Designing a minibinder against the Rhs type IV secretion protein

The surface this binder covers is a set of beta strands and their connecting loops, lined with arginine, tyrosine and serine side chains. It belongs to the type IV secretion protein Rhs from a Planctomycetaceae bacterium, and the sequence used may be just one domain. Every structure and effect described here comes from a computed model of the complex, with nothing measured.

Target sequence: MKHLMTTVSLLVVWGMQSTALAADPSALVRRTASGSRSASVNYYDRTGKRLGSSRTIGNRTTYYDRSGRVSGVRRGNQRRTTFVDRNGRILERSRTSGNRTLYYDRTGRSTGYSRVQAKRTTFYDRSGRRVGSSRTSGGRTTFYDRSGKITVRSDRHK

Starting binder, 84 residues: MKLSEDQIDAIIRAAMSMNEKYAKKIDKLMESGDPKKIAAAKKDYDFYQSLIEAFFDADGEAIEALLAKDLKKSFKELFGDDDD

Predicted starting complex, target first:
């Protein structure tokens, strides 16, 4: 009885926790704050093709895909955020202390880590391996993969 | 004793590597269903999760308590290829 209930509890909790977050450029974009309480941002791939947009009002950022459909919402303050997908399912939460941020899935398991140094942010996956970076200057943010190649550029919309 | 910001980041990242190792071990063990092995792997997973957060929060008491539990094993797992 006791070991069966322990096994069932582990299976249920672990199953809910087993959502892996890949080192996907869109995931790194979602982790990056706009820095403004009101902003519209366009996102482009390295060839200049439009990937989507976001709009920030207060501490809420809504992300839109290329078709203009909502793909997710990031909510929260500078210390803690929650990102939900278009169905309202929590994909990721974050906790920030100084220039460090830990990322968690909906069940509290680590999905990544980031560190800010000046205008650069370095992103690490759940294994602590560097998966990319970003650099922000003049309202623009450029995202790089682990090889240093540009993956996404963002521009604040006038 | 003070650790540099780069040393703290390196330790956090190493502990994340071990945490993920045990997360993958649990994923595999869930296929077989051995509850004793699952519980043991979960204990190791939880240890490294606590270590990540203790260093992230700069909690010296938590760091000392966690390392005292299995200092020799933990040191080897975190710092493999060490000069000592």

The binder's first helix runs past the target's Arg100, Arg115 and Tyr113 to the loop holding Arg126, Ser127 and Gly128. Its second helix lies over the target's Arg95, Ser97 and Leu102. The starting model also touches the target's N-terminal segment around Trp14. Each variant makes one mutation in the binder and is compared with the current lead, the best design so far.

What happens when Met16, in the first helix, changes to Tyr? Predicted binding is greatly reduced. Methionine lies against the target's Gly112, Tyr113, Arg126 and Gly128. Tyrosine keeps these neighbors, reaches Leu102 and Ser110, and hydrogen bonds to the Gly112 backbone. The added contacts do not explain the loss, though a rigid ring may fit this spot less comfortably than a flexible chain.

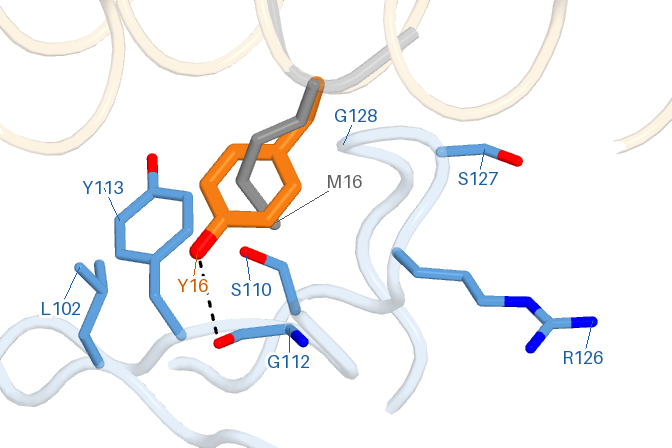
Met16 to Tyr near the target's Gly112, Tyr113, Arg126 and Gly128, with the old side chain gray, the new one orange and target residues blue, as in every close-up. These views use one predicted model apiece and draw its polar contacts as dashes; the text follows the consensus of the predictions, so the two can differ.

How does Ser17 to Met, one position along, compare? It scores about level with the starting design, and Ser17 stays. Either residue makes a hydrogen bond from its own backbone to that of the target's Ser127. That bond needs no particular side chain, which probably explains the tolerance.

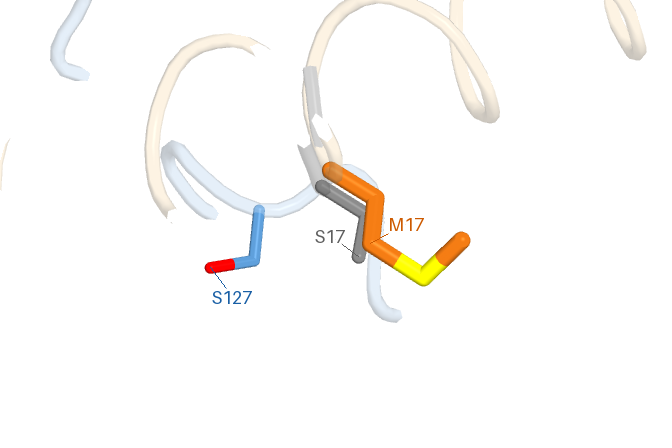
Ser17 to Met beside the target's Ser127.

What does Met16 to Thr do? This variant scores far below the starting design. The model cannot place the binder with confidence, so there are no new contacts to read. Threonine is short, polar and less suited to a helix, and it may fail to fill the space by the target's Gly112 and Gly128. With a larger and a smaller replacement both faring poorly, methionine's length and flexibility appear to matter.

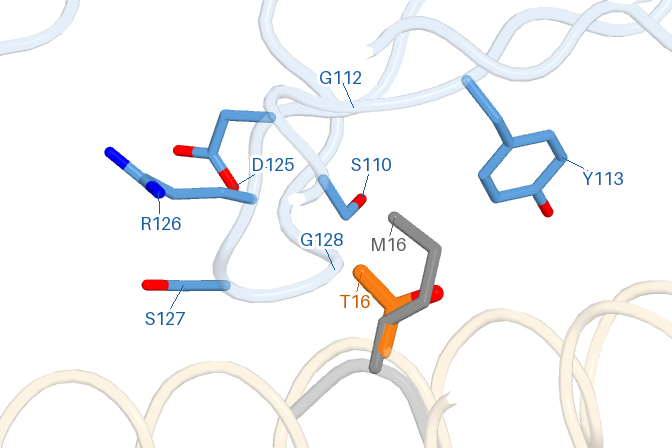
Met16 to Thr with the target's Gly112, Tyr113 and the loop from Asp125 to Gly128.

In the second helix, what comes of Phe56 to Tyr? Predicted binding falls sharply. Phenylalanine rests across the target's strands, touching Arg95 through Ser97 and Arg100 through Leu102. With tyrosine, no reliable arrangement of the complex emerges. The only chemical difference is a hydroxyl, which may lack room or a polar partner here.

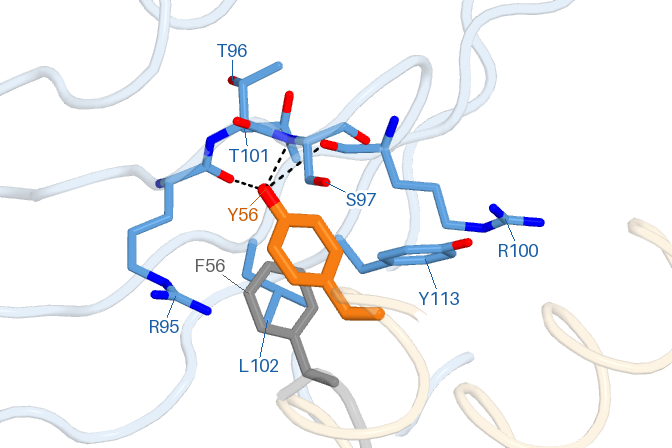
Phe56 to Tyr over the target's Arg95, Ser97, Arg100 and Leu102.

How does the design respond to Asn19 to Arg, in the first helix? Predicted binding is improved, and this variant becomes the current lead. Asparagine only grazes the target's Ser110, whereas arginine hydrogen bonds to it and to the backbone of the target's Arg126. The binder's Gln49 gives up its own bond to Ser110, its Met16 loses touch with the target's Gly112, and its Phe56 backbone gains a bond to the target's Ser97. Arginine's reach and hydrogen bond donors probably account for the gain, despite the positive charges nearby.

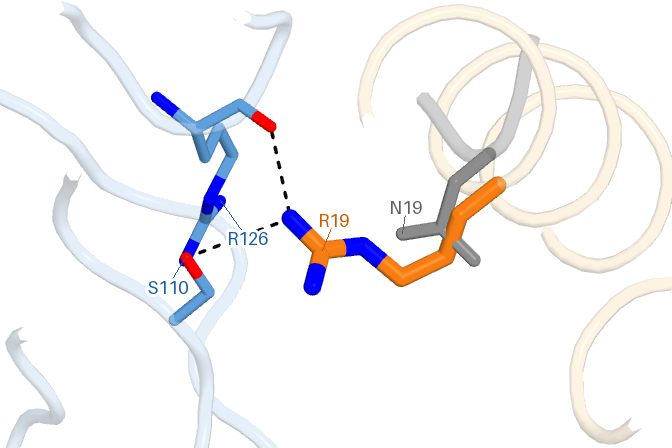
Asn19 to Arg with the target's Ser110 and Arg126.

With Arg19 in place, what is the effect of Phe56 to Gly? The variant scores below the current lead. The ring's broad contact shrinks to a faint brush with the target's Ser97 and Arg100, and the backbone bond to Ser97 disappears. A new salt bridge from the binder's Glu53 to the target's Arg95 is among the adjustments that fail to compensate. Glycine likely leaves the target's Leu102 poorly covered and may also loosen the helix.

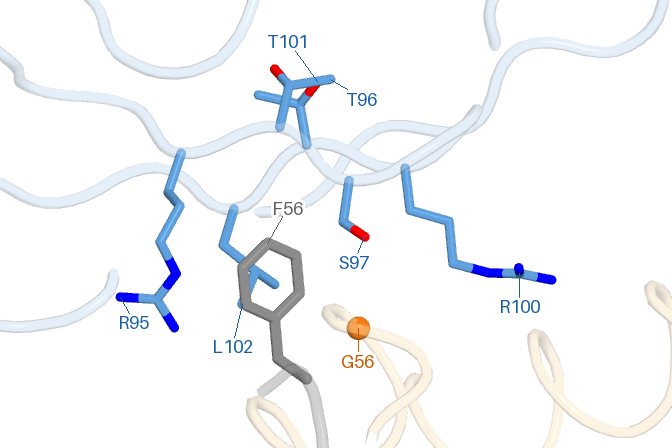
Phe56 to Gly over the target's Ser97, Arg100 and Leu102.

Where does Glu20 to Asp, in the first helix, leave the design? Predicted binding is essentially unchanged, so Glu20 remains. Both acids lie against the target's Arg126 and Ser127, but glutamate forms a salt bridge with Arg109 and the shorter aspartate forms one with Arg126. Trading one arginine partner for another appears to be an even exchange.

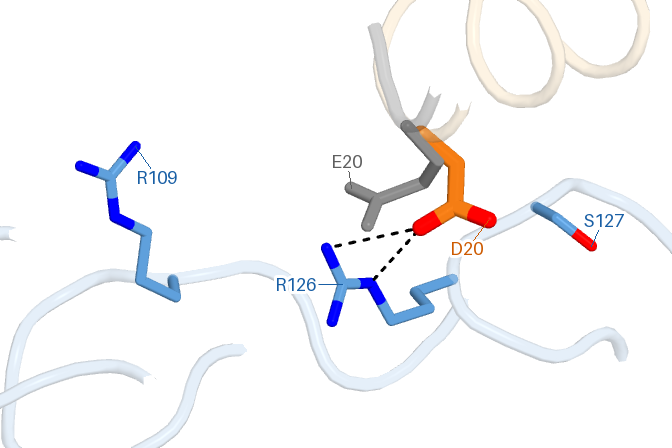
Glu20 to Asp among the target's Arg109, Arg126 and Ser127.

What about Phe56 to Val? It scores above the current lead and takes its place, carrying Arg19 along. Valine touches less of the target than phenylalanine but keeps the contacts with Arg100 and Leu102 and the backbone bond to Ser97. Meanwhile the binder's Ile12 meets the target's Arg100, and its Arg13 bonds to the backbone of the target's Gly128. A compact hydrophobic group may let the helices settle better while still providing the cover that glycine lacks.

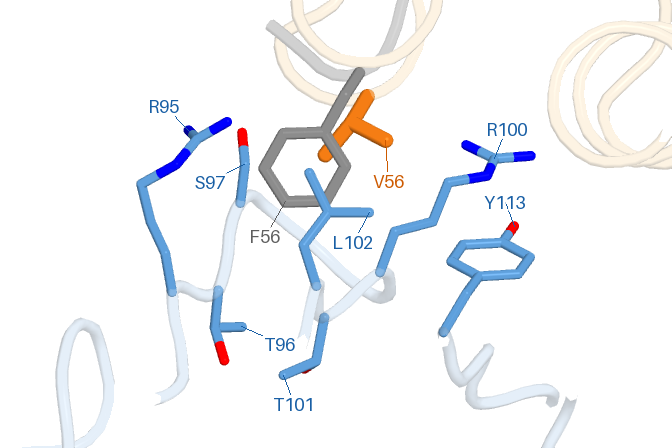
Phe56 to Val over the target's Ser97, Arg100 and Leu102.

Near the start of the first helix, how does Asp6 to Ser fare? There is no clear change in predicted binding, and the mutation is not kept. Aspartate forms a salt bridge with the target's Arg115, while serine makes no lasting contact. The binder's Glu20 also loses the bridge it has with the target's Arg126 in the current lead. Neither pairing seems essential, perhaps because water competes well for exposed charges.

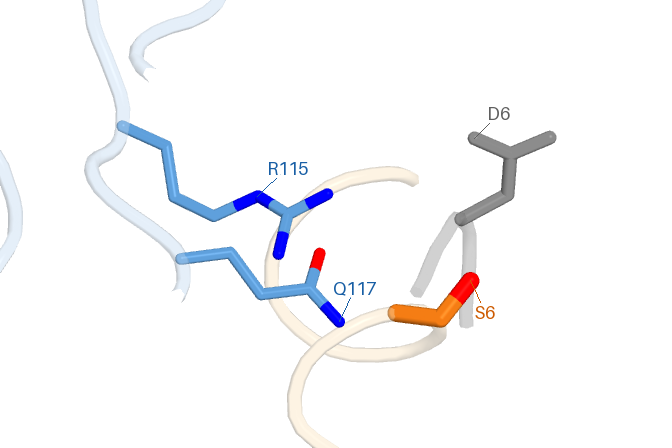
Asp6 to Ser near the target's Arg115 and Gln117.

What follows from Arg13 to Glu, in the same helix? The variant lands far below the current lead. Arginine lies along the target's Tyr113, Tyr124 and Gly128 and hydrogen bonds to the Gly128 backbone. Glutamate retains only the Tyr124 contact, and the binder's Ser17 loses its bond to the target's Ser127, although its Asp9 gains a salt bridge with the target's Arg100. An acid might seem a natural match for so basic a target, but this spot apparently wants a long side chain that can donate a hydrogen bond.

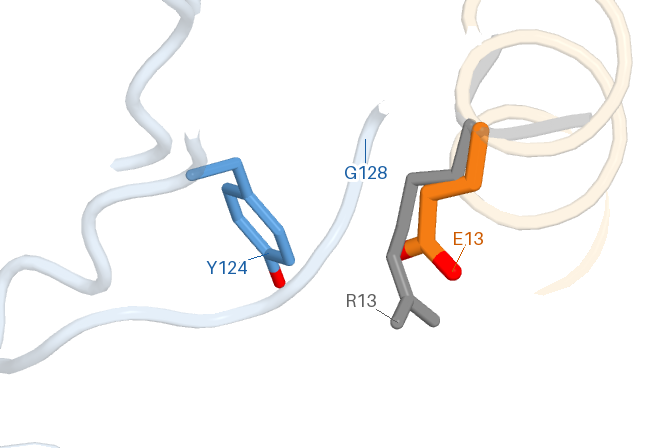
Arg13 to Glu with the target's Tyr124 and Gly128, the old binder overlaid on the new pose.

How does Ala23 to Pro, further along that helix, turn out? Predicted binding stays about the same, and alanine is retained. Alanine hardly reaches the target's Arg109, whereas proline rests against it, and the binder's Met16 adds a contact with the target's Ser127. Proline usually strains a helix, so a cost in shape could be offsetting the extra contact.

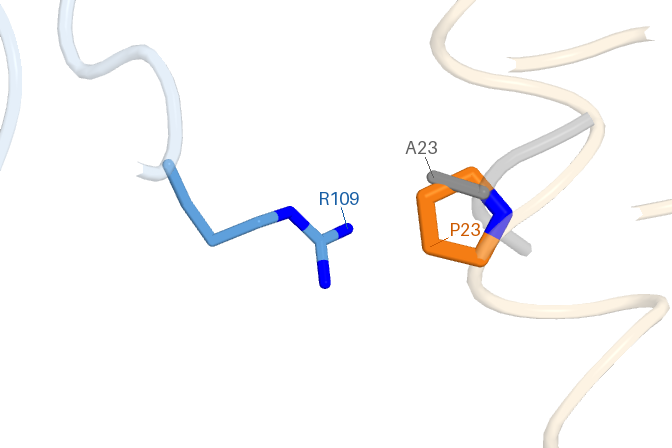
Ala23 to Pro beside the target's Arg109.

What does Ile8 to Trp, also in the first helix, bring? It scores much like the current lead, which keeps Ile8. Both side chains lean on the target's Arg100. With tryptophan, the binder's Met30 and Ile38 touch the target's Leu10, but its Val56 loses the target's Arg100 and its Arg13 loses the bond to the target's Gly128. There seems to be room for a large ring, with no net benefit.

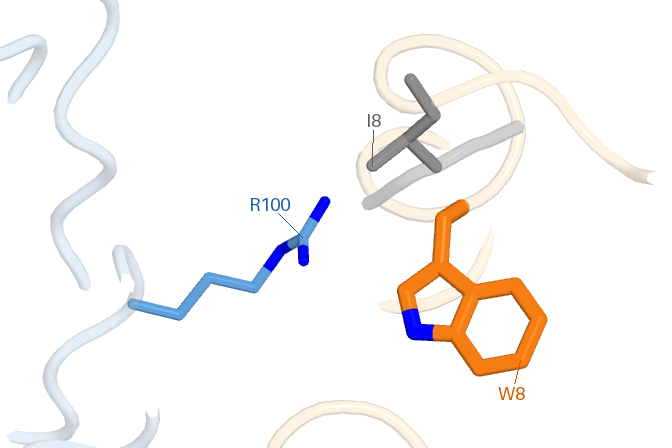
Ile8 to Trp against the target's Arg100.

How does Asp6 to Glu compare? Predicted binding is effectively unchanged, so aspartate stays. The longer acid preserves the salt bridge with the target's Arg115. The binder's Ser17 and Glu20 lose their respective bonds to the target's Ser127 and Arg126, with no evident cost. As with serine, position 6 appears undemanding about size.

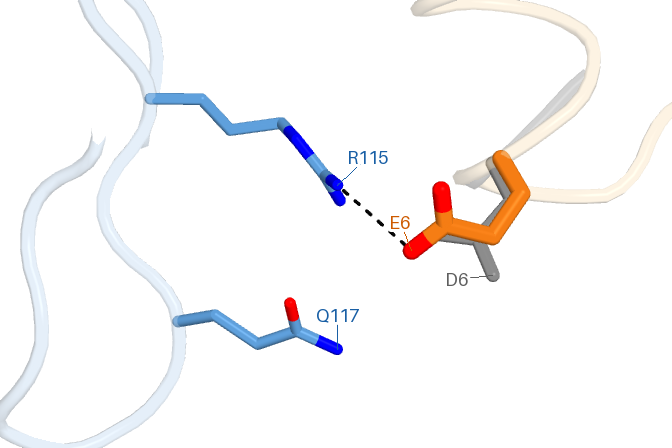
Asp6 to Glu near the target's Arg115 and Gln117.

Next door, what is the result of Glu5 to Gly? The variant comes out roughly even with the current lead and is not carried forward. The salt bridge with the target's Arg100 goes, as does the bridge from the binder's Glu20 to the target's Arg126. The backbone at position 5 still hydrogen bonds to Arg100, however, and now to the target's Arg115 too. Those bonds may be enough to hold this end of the helix.

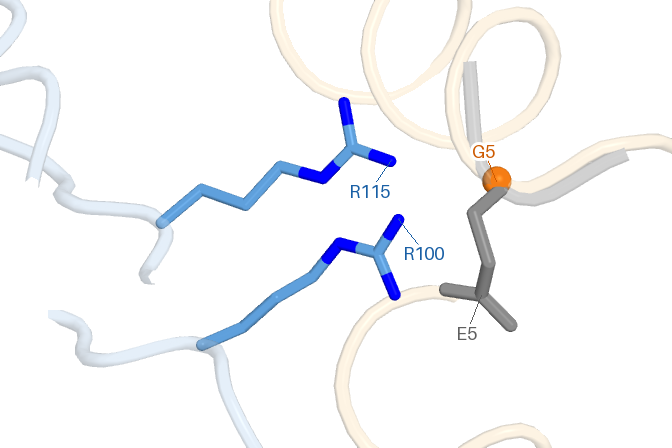
Glu5 to Gly with the target's Arg100 and Arg115.

What happens with Arg13 to His? Predicted binding is reduced. Histidine keeps contact with the target's Tyr113 and Tyr124 but no longer touches or bonds to Gly128. As with glutamate, the binder's Ser17 loses its bond to the target's Ser127 while its Asp9 pairs with the target's Arg100. Keeping both tyrosines may explain why the drop is smaller than with glutamate, yet neither replacement seems to hold the target's loop as arginine does.

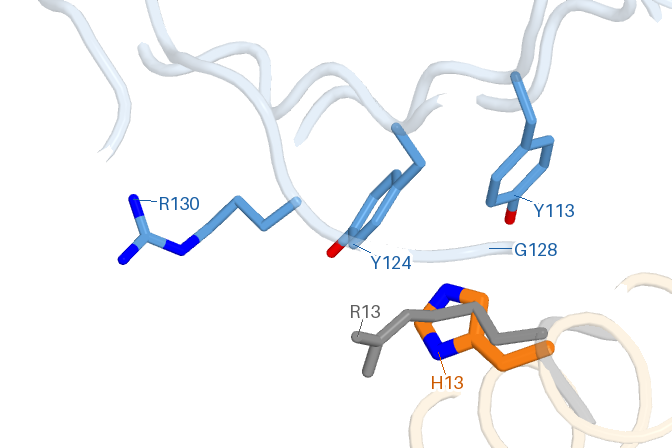
Arg13 to His among the target's Tyr113, Tyr124, Gly128 and Arg130.

And what does Asp6 to Lys do? This variant scores below the current lead. The salt bridge with the target's Arg115 gives way to a glancing contact, and the binder's Val56 loses touch with the target's Arg100. Since serine also gives up that bridge without penalty, repulsion between lysine and Arg115 is the likelier cause.

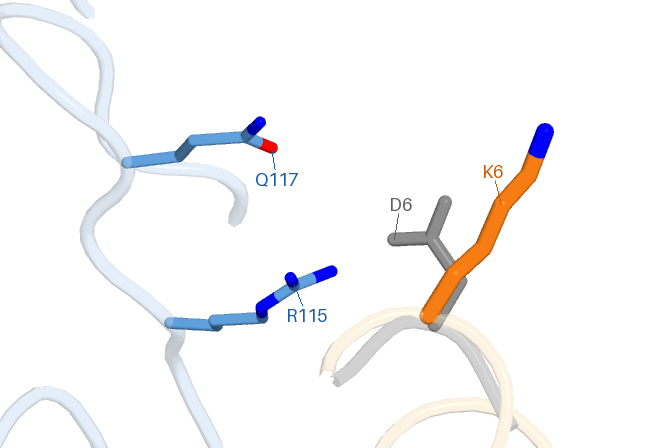
Asp6 to Lys near the target's Arg115 and Gln117.

In the loop after the second helix, how does Ala58 to Lys fare? Predicted binding is improved, and the variant becomes the current lead, with Lys58 joining Arg19 and Val56. Alanine has no consistent contact with the target, and lysine sits close to the target's Arg100, where the like charges should repel. The contacts do not explain this gain.

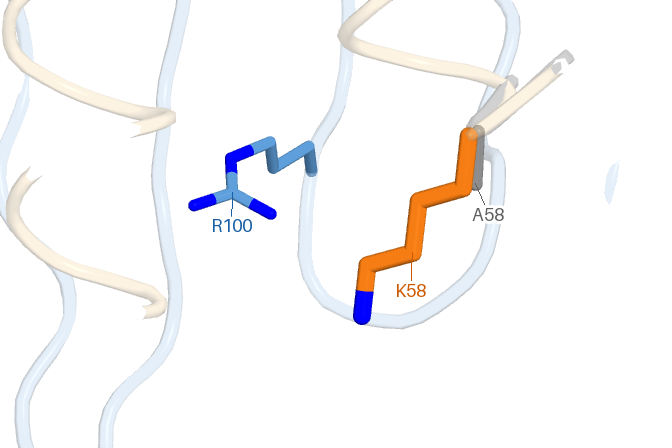
Ala58 to Lys near the target's Arg100.

On this new background, what comes of Glu20 to Asp? Predicted binding again holds level, and glutamate is kept. Here Glu20 lies against the target's Arg126 and Ser127 without a salt bridge, and aspartate keeps those contacts while adding a bridge to Arg126. Two similar results suggest that either acid serves at this position.

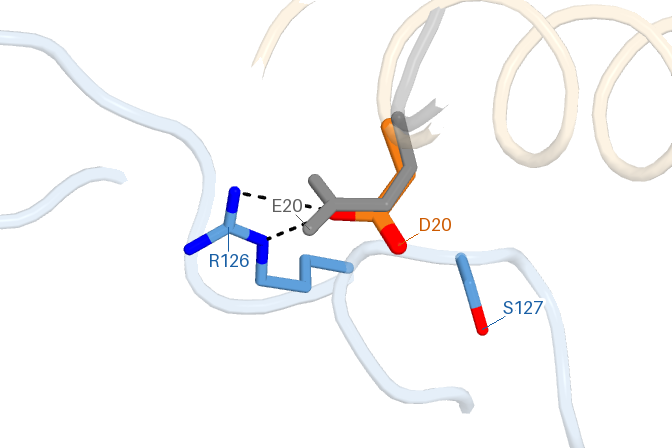
Glu20 to Asp beside the target's Arg126 and Ser127.

The best design overall combines Asn19 to Arg, Phe56 to Val and Ala58 to Lys. It scores far above the starting design, and its interface is modelled with confidence.

Final binder: MKLSEDQIDAIIRAAMSMREKYAKKIDKLMESGDPKKIAAAKKDYDFYQSLIEAFVDKDGEAIEALLAKDLKKSFKELFGDDDD

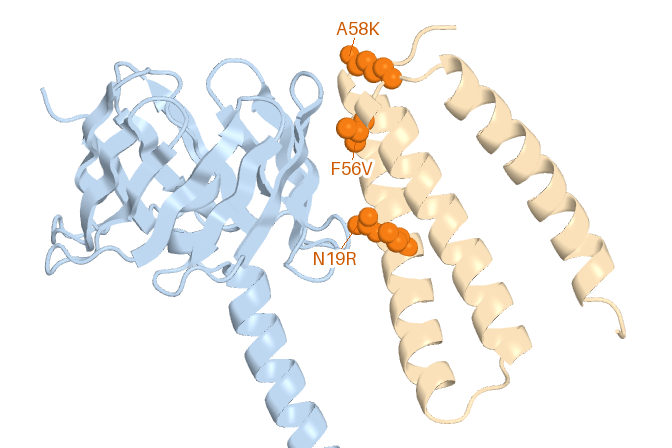
The whole final complex, with the target pale blue, the binder pale orange and the side chains that differ from the start as orange spheres.

For this target, the predictions favor a first helix with long, flexible side chains at its center. The binder's Arg13 lies along the target's Tyr113 and Tyr124 and bonds to the Gly128 backbone, its Met16 sits by the target's Gly112 and Gly128, and its Arg19 reaches the target's Ser110. On the second helix, they favor a compact hydrophobic residue, valine, at position 56, which joins the binder's Ile52 over the target's Leu102. Lysine is favored at position 58, for reasons that remain unclear.

Around this core, the binder's Asp6, Asp27 and Asp57 pair with the target's Arg115, Arg109 and Arg95, respectively, though only the first of these is varied. Binder positions 5, 8, 17, 20 and 23 tolerate the replacements tried, and position 6 accepts either acid or serine. The predictions argue against lysine at position 6, glutamate or histidine at 13, tyrosine or threonine at 16, and tyrosine or glycine at 56. Despite this target's many arginines, they favor choosing each side chain for its local fit over simply adding negative charge.